Side-chain changes at the interface of a minibinder and a DUF6314 protein

The starting design was a 90-residue helical minibinder that lay against the strands and neighbouring loops of its target, a DUF6314 domain-containing protein from Actinomycetes. All structures and binding effects described here were calculated, and only experiments could confirm them.

Target sequence: MCSVPDAVAYLVGRWSIDRTVIDELSGARGSFIGTAEFRRVGDELLEEESGEFEWGGVTNPASRSHRLVPRADGTADVLFADGRPFHDLDLRTGRWSTRHPCAADFYDGEFTVVSPDEWHLRWRVSGPAKTQLLTSVYRRIPPAGRPPIPAP

Starting binder sequence: MDEDIASEAIYIVSEVMKDFGGLNFNSRDDLKKFMKALKPYLVDFKEKHGREEFEEFVKIAARLISIFFPDHSDDIDEFFKEVKEEVKER

Predicted structure:
């Protein structure tokens, strides 16, 4: 586990995403390969994910976004893009479990900070008509564009 | 193919997604636009397939869409309910 005193400071920047989606009722699988960018916008952090989603042999571009509102203690509230509450986020111990209820469904999230440059997220979706598992690995992408400057 | 309805649902949803490249699936307004764009494909599917195939298609499509629109299960279910009633009257 890697302790993260300030979730917003840890997340800012760019990350690669490797996500697997499983519909546990049928066993069908999908995948998402892309990037997340967490940018500071005013007092918040805007996350934008973009990439390619594959399911059943068909691949399409896909995107989504969230807003993160930092708290003074280094935690954050995560909102959907339209401002509705999604979940809380506390990475100070390097792990976090959270739940988002939606109608008769529950979205149970588990965050694991592996290193300064890698974190994992698992969502288990359960409800009367669904049981699904989303597993994501986020790996930091170094800042682009500069070759290392040789020492003198 | 045993391919079946799941493959058709994935294909049809994917065709609609191509028209919305860059669509924010977490947005309720974008979900509404997506669902409206999906409607003609649902009508066409129902006209070409039987009632049981259509019902199965709807179940699978709703599950797929809910992966990307997690806080919108009620809206997704209501939209499909409305489409089923509309198509039944045809």
């Amino acid at each position: 586990m890697c302790s993260v005193p300030d979730a917003v400071a840890y997340l800012v920047g760019r990350w690669s995403i490797d996500r697997t989606v499983i519909d546990e009722l049928s066993g069908a699988r999908g995948s998402f390969i892309g990037t997340a960018e967490f940018r500071r916008v005013g007092d918040e952090l805007l996350e934008e994910e973009s990439g390619e989603f594959e399911w059943g042999g068909v691949t399409n571009p896909a995107s989504r976004s969230h807003r993160l509102v930092p708290r003074a203690d280094g935690t954050a509230d995560v909102l959907f893009a339209d401002g509705r509450p999604f979940h809380d986020l506390d990475l100070r111990t390097g792990r976090w479990s959270t739940r988002h209820p939606c109608a008769a469904d529950f979205y149970d999230g588990e965050f694991t900070v592996v290193s300064p440059d890698e974190w994992h997220l698992r969502w288990r979706v359960s409800g009367p008509a669904k049981t699904q598992l989303l597993t994501s690995v986020y790996r930091r992408i170094p800042p682009a564009g500069r070759p290392p400057i040789p020492a003198p | 193919m045993d391919e079946d309805i799941a493959s058709e649902a994935i294909y049809i949803v994917s065709e609609v997604m191509k028209d919305f490249g860059g669509l924010n699936f977490n947005s309720r307004d974008d979900l509404k636009k997506f669902m409206k764009a999906l409607k003609p494909y649902l009508v066409d599917f129902k006209e070409k397939h039987g009632r049981e195939e259509f019902e199965e298609f709807v179940k699978i499509a709703a599950r797929l869409i809910s992966i990307f629109f997690p806080d919108h299960s009620d809206d997704i279910d209501e939209f499909f309910k409305e489409v089923k009633e509309e198509v039944k009257e045809r």

Helix 1 of the binder rested on target Trp55, Val58 and Asn60, and the following loop ran beside target Ala62 to Ser65. Helix 3 covered target Val21 and Trp55 and formed a salt bridge with target Asp23, while the next loop reached target Phe80 and Arg84. Below, residues belong to the binder unless marked as the target's. Each mutant was built on and compared with the current lead, initially the starting design.

The mutation p.Ile67Met left predicted binding essentially unchanged. In helix 3, isoleucine had touched target Val21, Trp55 and Gln132; methionine traded the tryptophan contact for one with target Asp23. Leu23 and Phe25 gained hydrogen bonds to the backbone of target Ser63, so gains and losses may have balanced. The mutation was not kept.

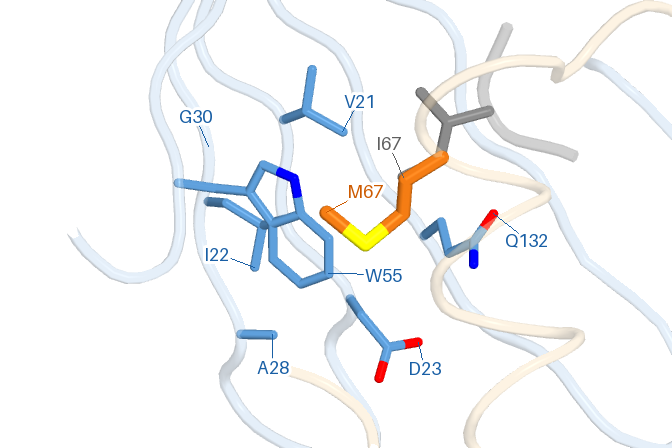
The p.Ile67Met site, with the old side chain in gray, the new one in orange and target residues, including Val21, Asp23, Trp55 and Gln132, in blue. Here and below, any dashes link polar atoms that lie close in one sampled model; some don't hold up in repeat predictions, and the text doesn't count them.

With p.Met17Phe, predicted binding improved greatly. Methionine in helix 1 had rested only on target Asn60, whereas phenylalanine also reached target Phe53, Trp55 and Val58, and its backbone hydrogen-bonded to that asparagine. Nearby, Leu23 paired its backbone with those of target Pro61 and Ser63. The broad, rigid ring probably suited this aromatic patch better than a flexible chain. This mutant became the current lead.

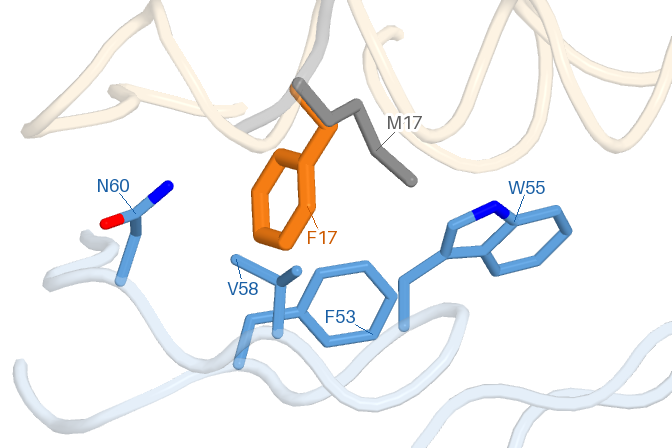
The p.Met17Phe site beside target Phe53, Trp55, Val58 and Asn60, with the old binder superimposed on the new pose.

The mutation p.Phe68Leu reduced predicted binding and was discarded. Phenylalanine in helix 3 had contacted target Phe53 and Trp55, but leucine reached only the former. Phe17 also lost contact with target Trp55 and Val58, suggesting that the binder's rings supported each other on this patch.

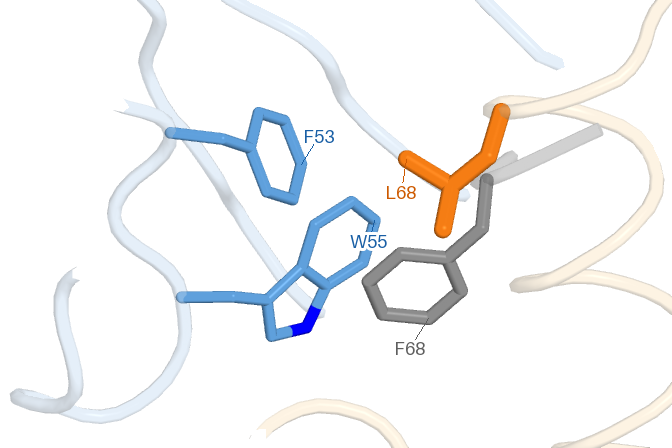
The p.Phe68Leu site with target Phe53 and Trp55.

For p.Leu23His, predicted binding was reduced, and the current lead stood. Histidine only grazed target Pro61 and Ser63, without leucine's backbone hydrogen bonds, and Phe17 lost much of its packing. A side chain can evidently matter even where the backbone makes the contacts, perhaps by setting the loop's shape.

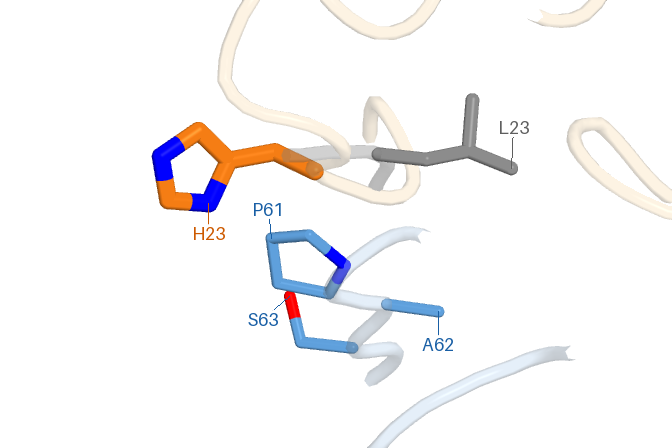
The p.Leu23His site with target Pro61, Ala62 and Ser63.

Predicted binding stayed about the same with p.Ser66Thr, which was not retained. Serine in helix 3 had hydrogen-bonded to target Lys130 and Gln132. Threonine, which also carries a hydroxyl, kept the bond to the glutamine, and a new contact between Ile67 and target Phe53 may have offset the loss.

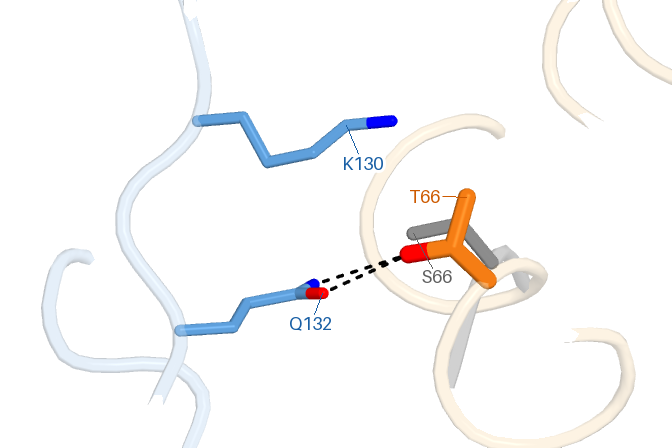
The p.Ser66Thr site with target Lys130 and Gln132.

The double mutant p.Leu64Gly + p.Ser66Thr showed greatly reduced predicted binding and was set aside. Leu64 had lain against target Asp23 and Trp55; glycine made no lasting contact, and Thr66 now formed no hydrogen bond to the target. Since threonine alone had been tolerated, the likely cause was glycine, which removes packing surface and tends to destabilize helices, although a joint effect remained possible.

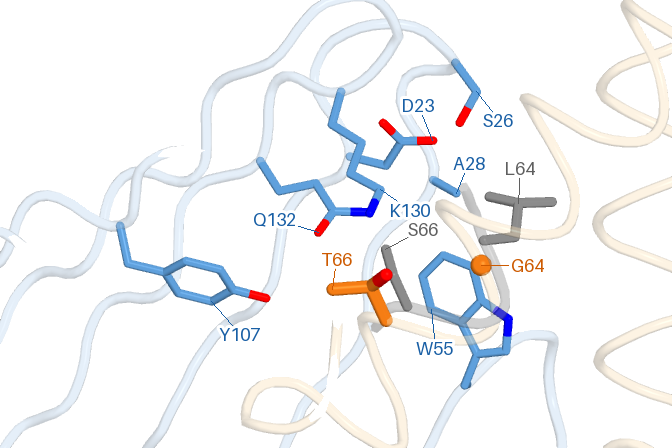
The p.Leu64Gly + p.Ser66Thr sites with target residues including Asp23, Trp55, Lys130 and Gln132.

The mutation p.Asp74Leu made no appreciable difference to predicted binding. In helix 4, leucine settled against target Ala103, which aspartate had scarcely reached, but Pro70 lost contact with target Tyr107. One small nonpolar contact apparently replaced another, and Asp74 was retained.

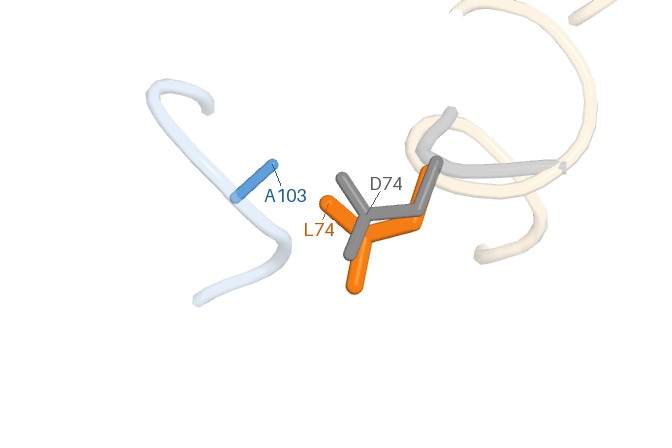
The p.Asp74Leu site with target Ala103.

Introducing p.Leu23Ala reduced predicted binding. Alanine preserved the backbone pairing with target Pro61 and Ser63 and even touched target Ala62. However, Phe17 lost contact with target Trp55, and Phe25 with target Phe32 and Arg64. Together with the histidine mutant, this suggested that leucine helped position the neighbouring aromatic residues. Leu23 stayed.

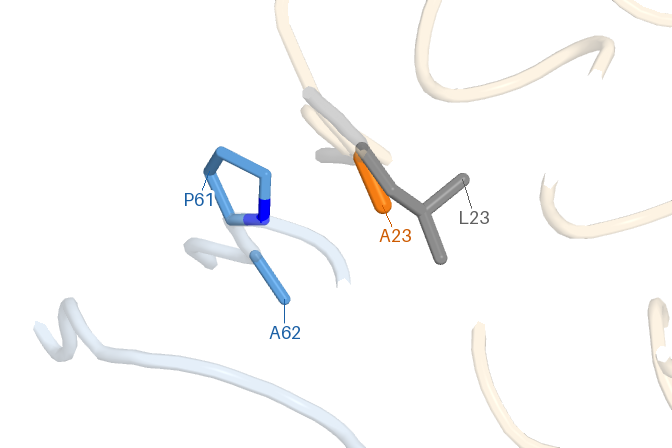
The p.Leu23Ala site with target Pro61 and Ala62.

With p.Pro70Val + p.Asp71Leu, predicted binding was reduced, so neither mutation was adopted. Valine kept proline's contact with target Tyr107 and added target Leu134. Leucine lay among target Phe80, Phe86 and Tyr107, but could not reproduce aspartate's salt bridge to target Arg84 or hydrogen bond to target His100. Either the lost polar bonds or the loss of proline's rigidity could have harmed this loop.

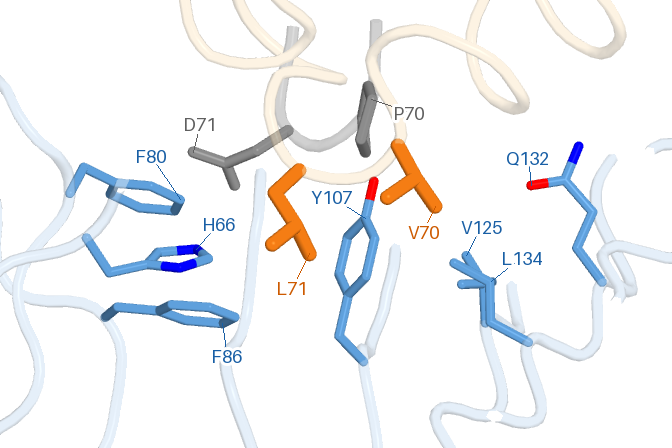
The p.Pro70Val + p.Asp71Leu sites with target residues including Phe80, Phe86, Tyr107 and Leu134.

The pair p.Phe17Leu + p.Leu64Arg sharply reduced predicted binding and was dropped. Both original residues had packed against target Trp55. The mutant could not be placed reliably on the target, so its contacts offered no explanation. Removing a ring and bringing a charge near a hydrophobic patch were both plausible causes.

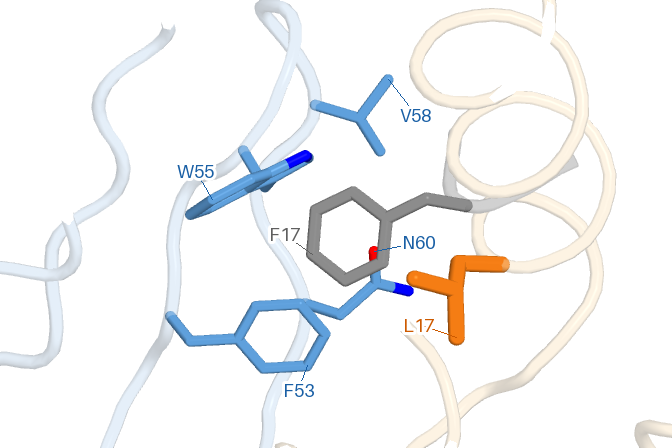
The p.Phe17Leu site with target Phe53, Trp55, Val58 and Asn60.

Predicted binding fell with p.Gly21Asn + p.Arg63Lys, leaving the current lead in place. Asparagine, like glycine, merely brushed target Asn60 and Pro61. Arg63 had formed a salt bridge with target Asp23, touched target Leu25 and hydrogen-bonded to the backbone of target Ala129. Lysine gave these up and paired with target Asp105. Arginine's branched head may have fitted the site better, but neither mutation was tested alone.

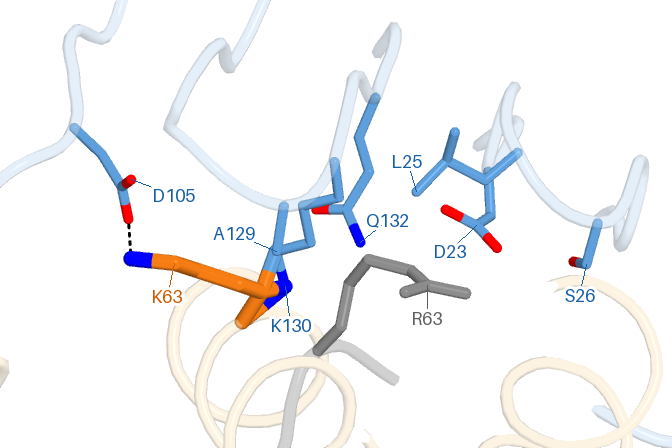
The p.Arg63Lys site with target residues including Asp23, Leu25, Asp105 and Lys130.

The mutation p.Asn26Ser greatly improved predicted binding. Local contacts did not explain this, as both loop residues touched target Arg64 and hydrogen-bonded to the backbone of target Ser65. Elsewhere, Asp71 switched its salt bridge from target Arg84 to target Arg64 and gained a hydrogen bond to target His66. The smaller serine may have made room for that arrangement. This mutant, which also carried Phe17, became the current lead.

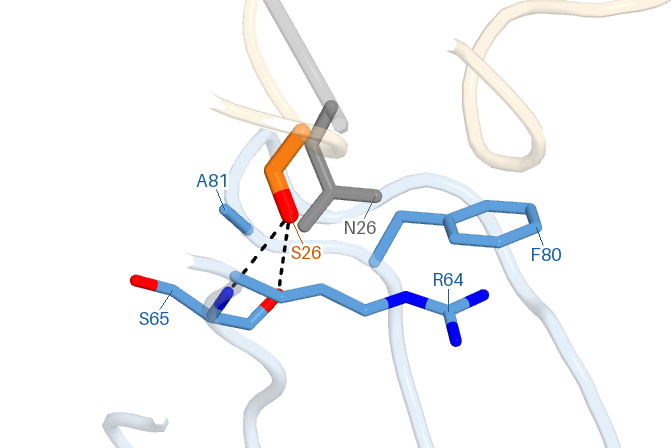
The p.Asn26Ser site with target Arg64, Ser65, Phe80 and Ala81.

A large reduction in predicted binding followed p.Ser66Lys, which was rejected. Lysine formed a salt bridge with target Asp105 in place of serine's hydrogen bond to target Lys130, while Arg63 and Phe25 both lost packing. Given that threonine alone had been tolerated, a long, positive side chain probably fitted poorly beside the target's lysine.

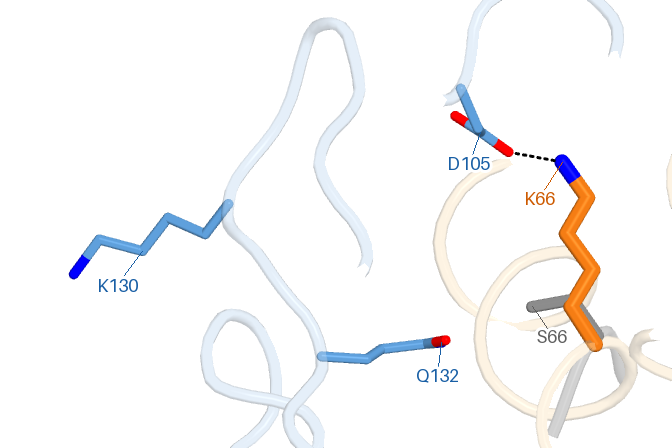
The p.Ser66Lys site with target Asp105, Lys130 and Gln132.

When p.Ile67Met was tried on this lead, predicted binding was reduced, and isoleucine stayed. Methionine kept the contacts with target Val21, Trp55 and Gln132 and added target Asp23. Yet Phe25 lost contact with target Phe32 and Arg64, and Asp71 lost its new salt bridge. A previously neutral mutation may thus have become costly by disturbing an arrangement that the starting design lacked.

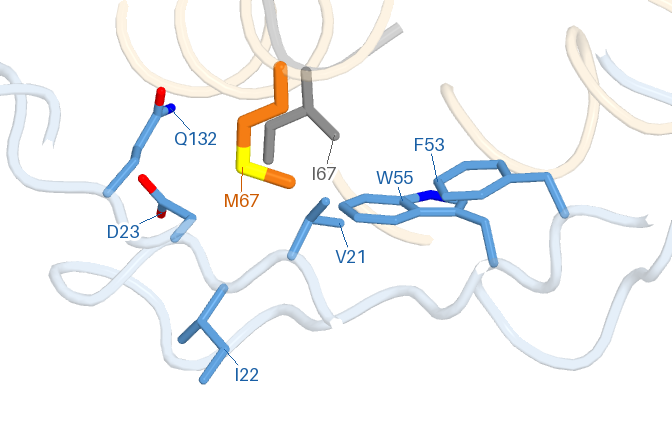
The p.Ile67Met site with target residues including Val21, Asp23, Phe53 and Trp55.

The combination p.Ala6Glu + p.Gly22Tyr improved predicted binding. In helix 1, alanine had made no stable contact, whereas glutamate reached target Ser26. In the loop, glycine had hardly met target Pro61, but tyrosine lay against target Pro61 and Ser63 and hydrogen-bonded to the latter. Both larger side chains extended the interface, so either or both could have contributed. This mutant became the current lead.

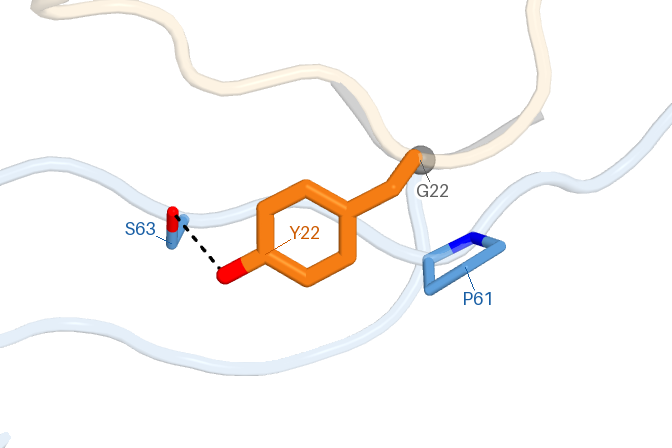
The p.Gly22Tyr site with target Pro61 and Ser63.

For p.Leu64Gly + p.His72Tyr, predicted binding was greatly reduced, and the pair was not kept. Glycine again removed the packing against target Asp23 and Trp55, tyrosine lacked histidine's hydrogen bond to target Arg84, and Asp71 lost its salt bridge. Every mutant lacking Leu64 had fared much worse, which pointed to that leucine, although it was never changed alone.

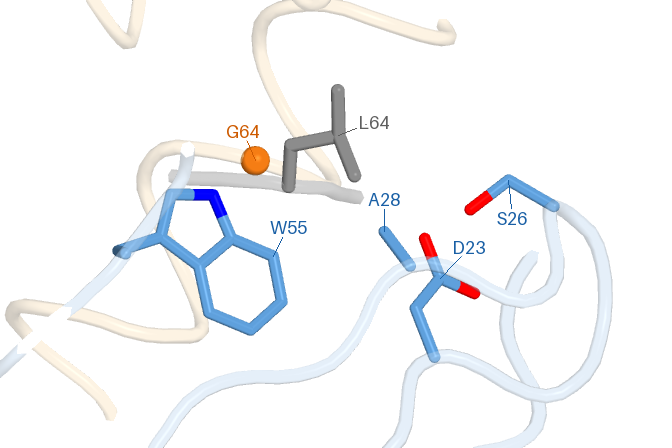
The p.Leu64Gly site with target Asp23, Ser26, Ala28 and Trp55.

The best design overall carried p.Ala6Glu + p.Met17Phe + p.Gly22Tyr + p.Asn26Ser. Its predicted binding was greatly improved over the start, and its interface was modelled with confidence.

Final binder sequence: MDEDIESEAIYIVSEVFKDFGYLNFSSRDDLKKFMKALKPYLVDFKEKHGREEFEEFVKIAARLISIFFPDHSDDIDEFFKEVKEEVKER

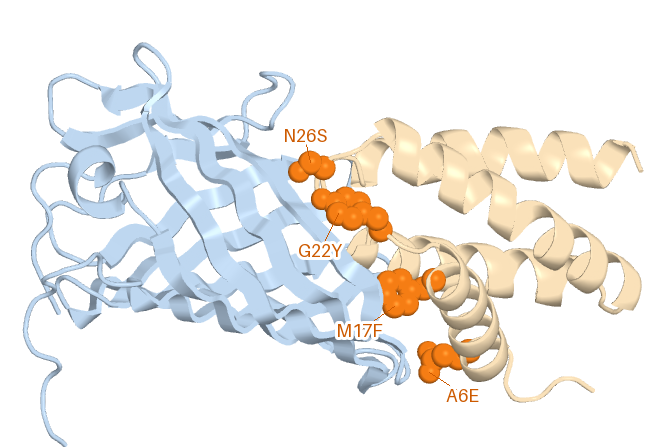
The whole final complex, with the target in pale blue, the binder in pale orange and the side chains that differ from the start as orange spheres.

Against this target, the predictions favoured a hydrophobic cluster around target Phe53 and Trp55, formed by aromatic rings at binder positions 17 and 68, isoleucine at 67 and probably leucine at 64. Along target Pro61 to Ser65, they favoured a backbone-paired loop with leucine at 23, a well-packed Phe25 and a small serine at 26. Tyr22 and Glu6 helped when added together. The preferred polar contacts came from a small hydroxyl side chain at 66 and, judging only from double mutants, Arg63 facing target Asp23 and Asp71 facing a target arginine. The predictions disfavoured smaller side chains in the hydrophobic cluster, lysine at 66, and mutations that gained a local contact while loosening Phe17 or Phe25.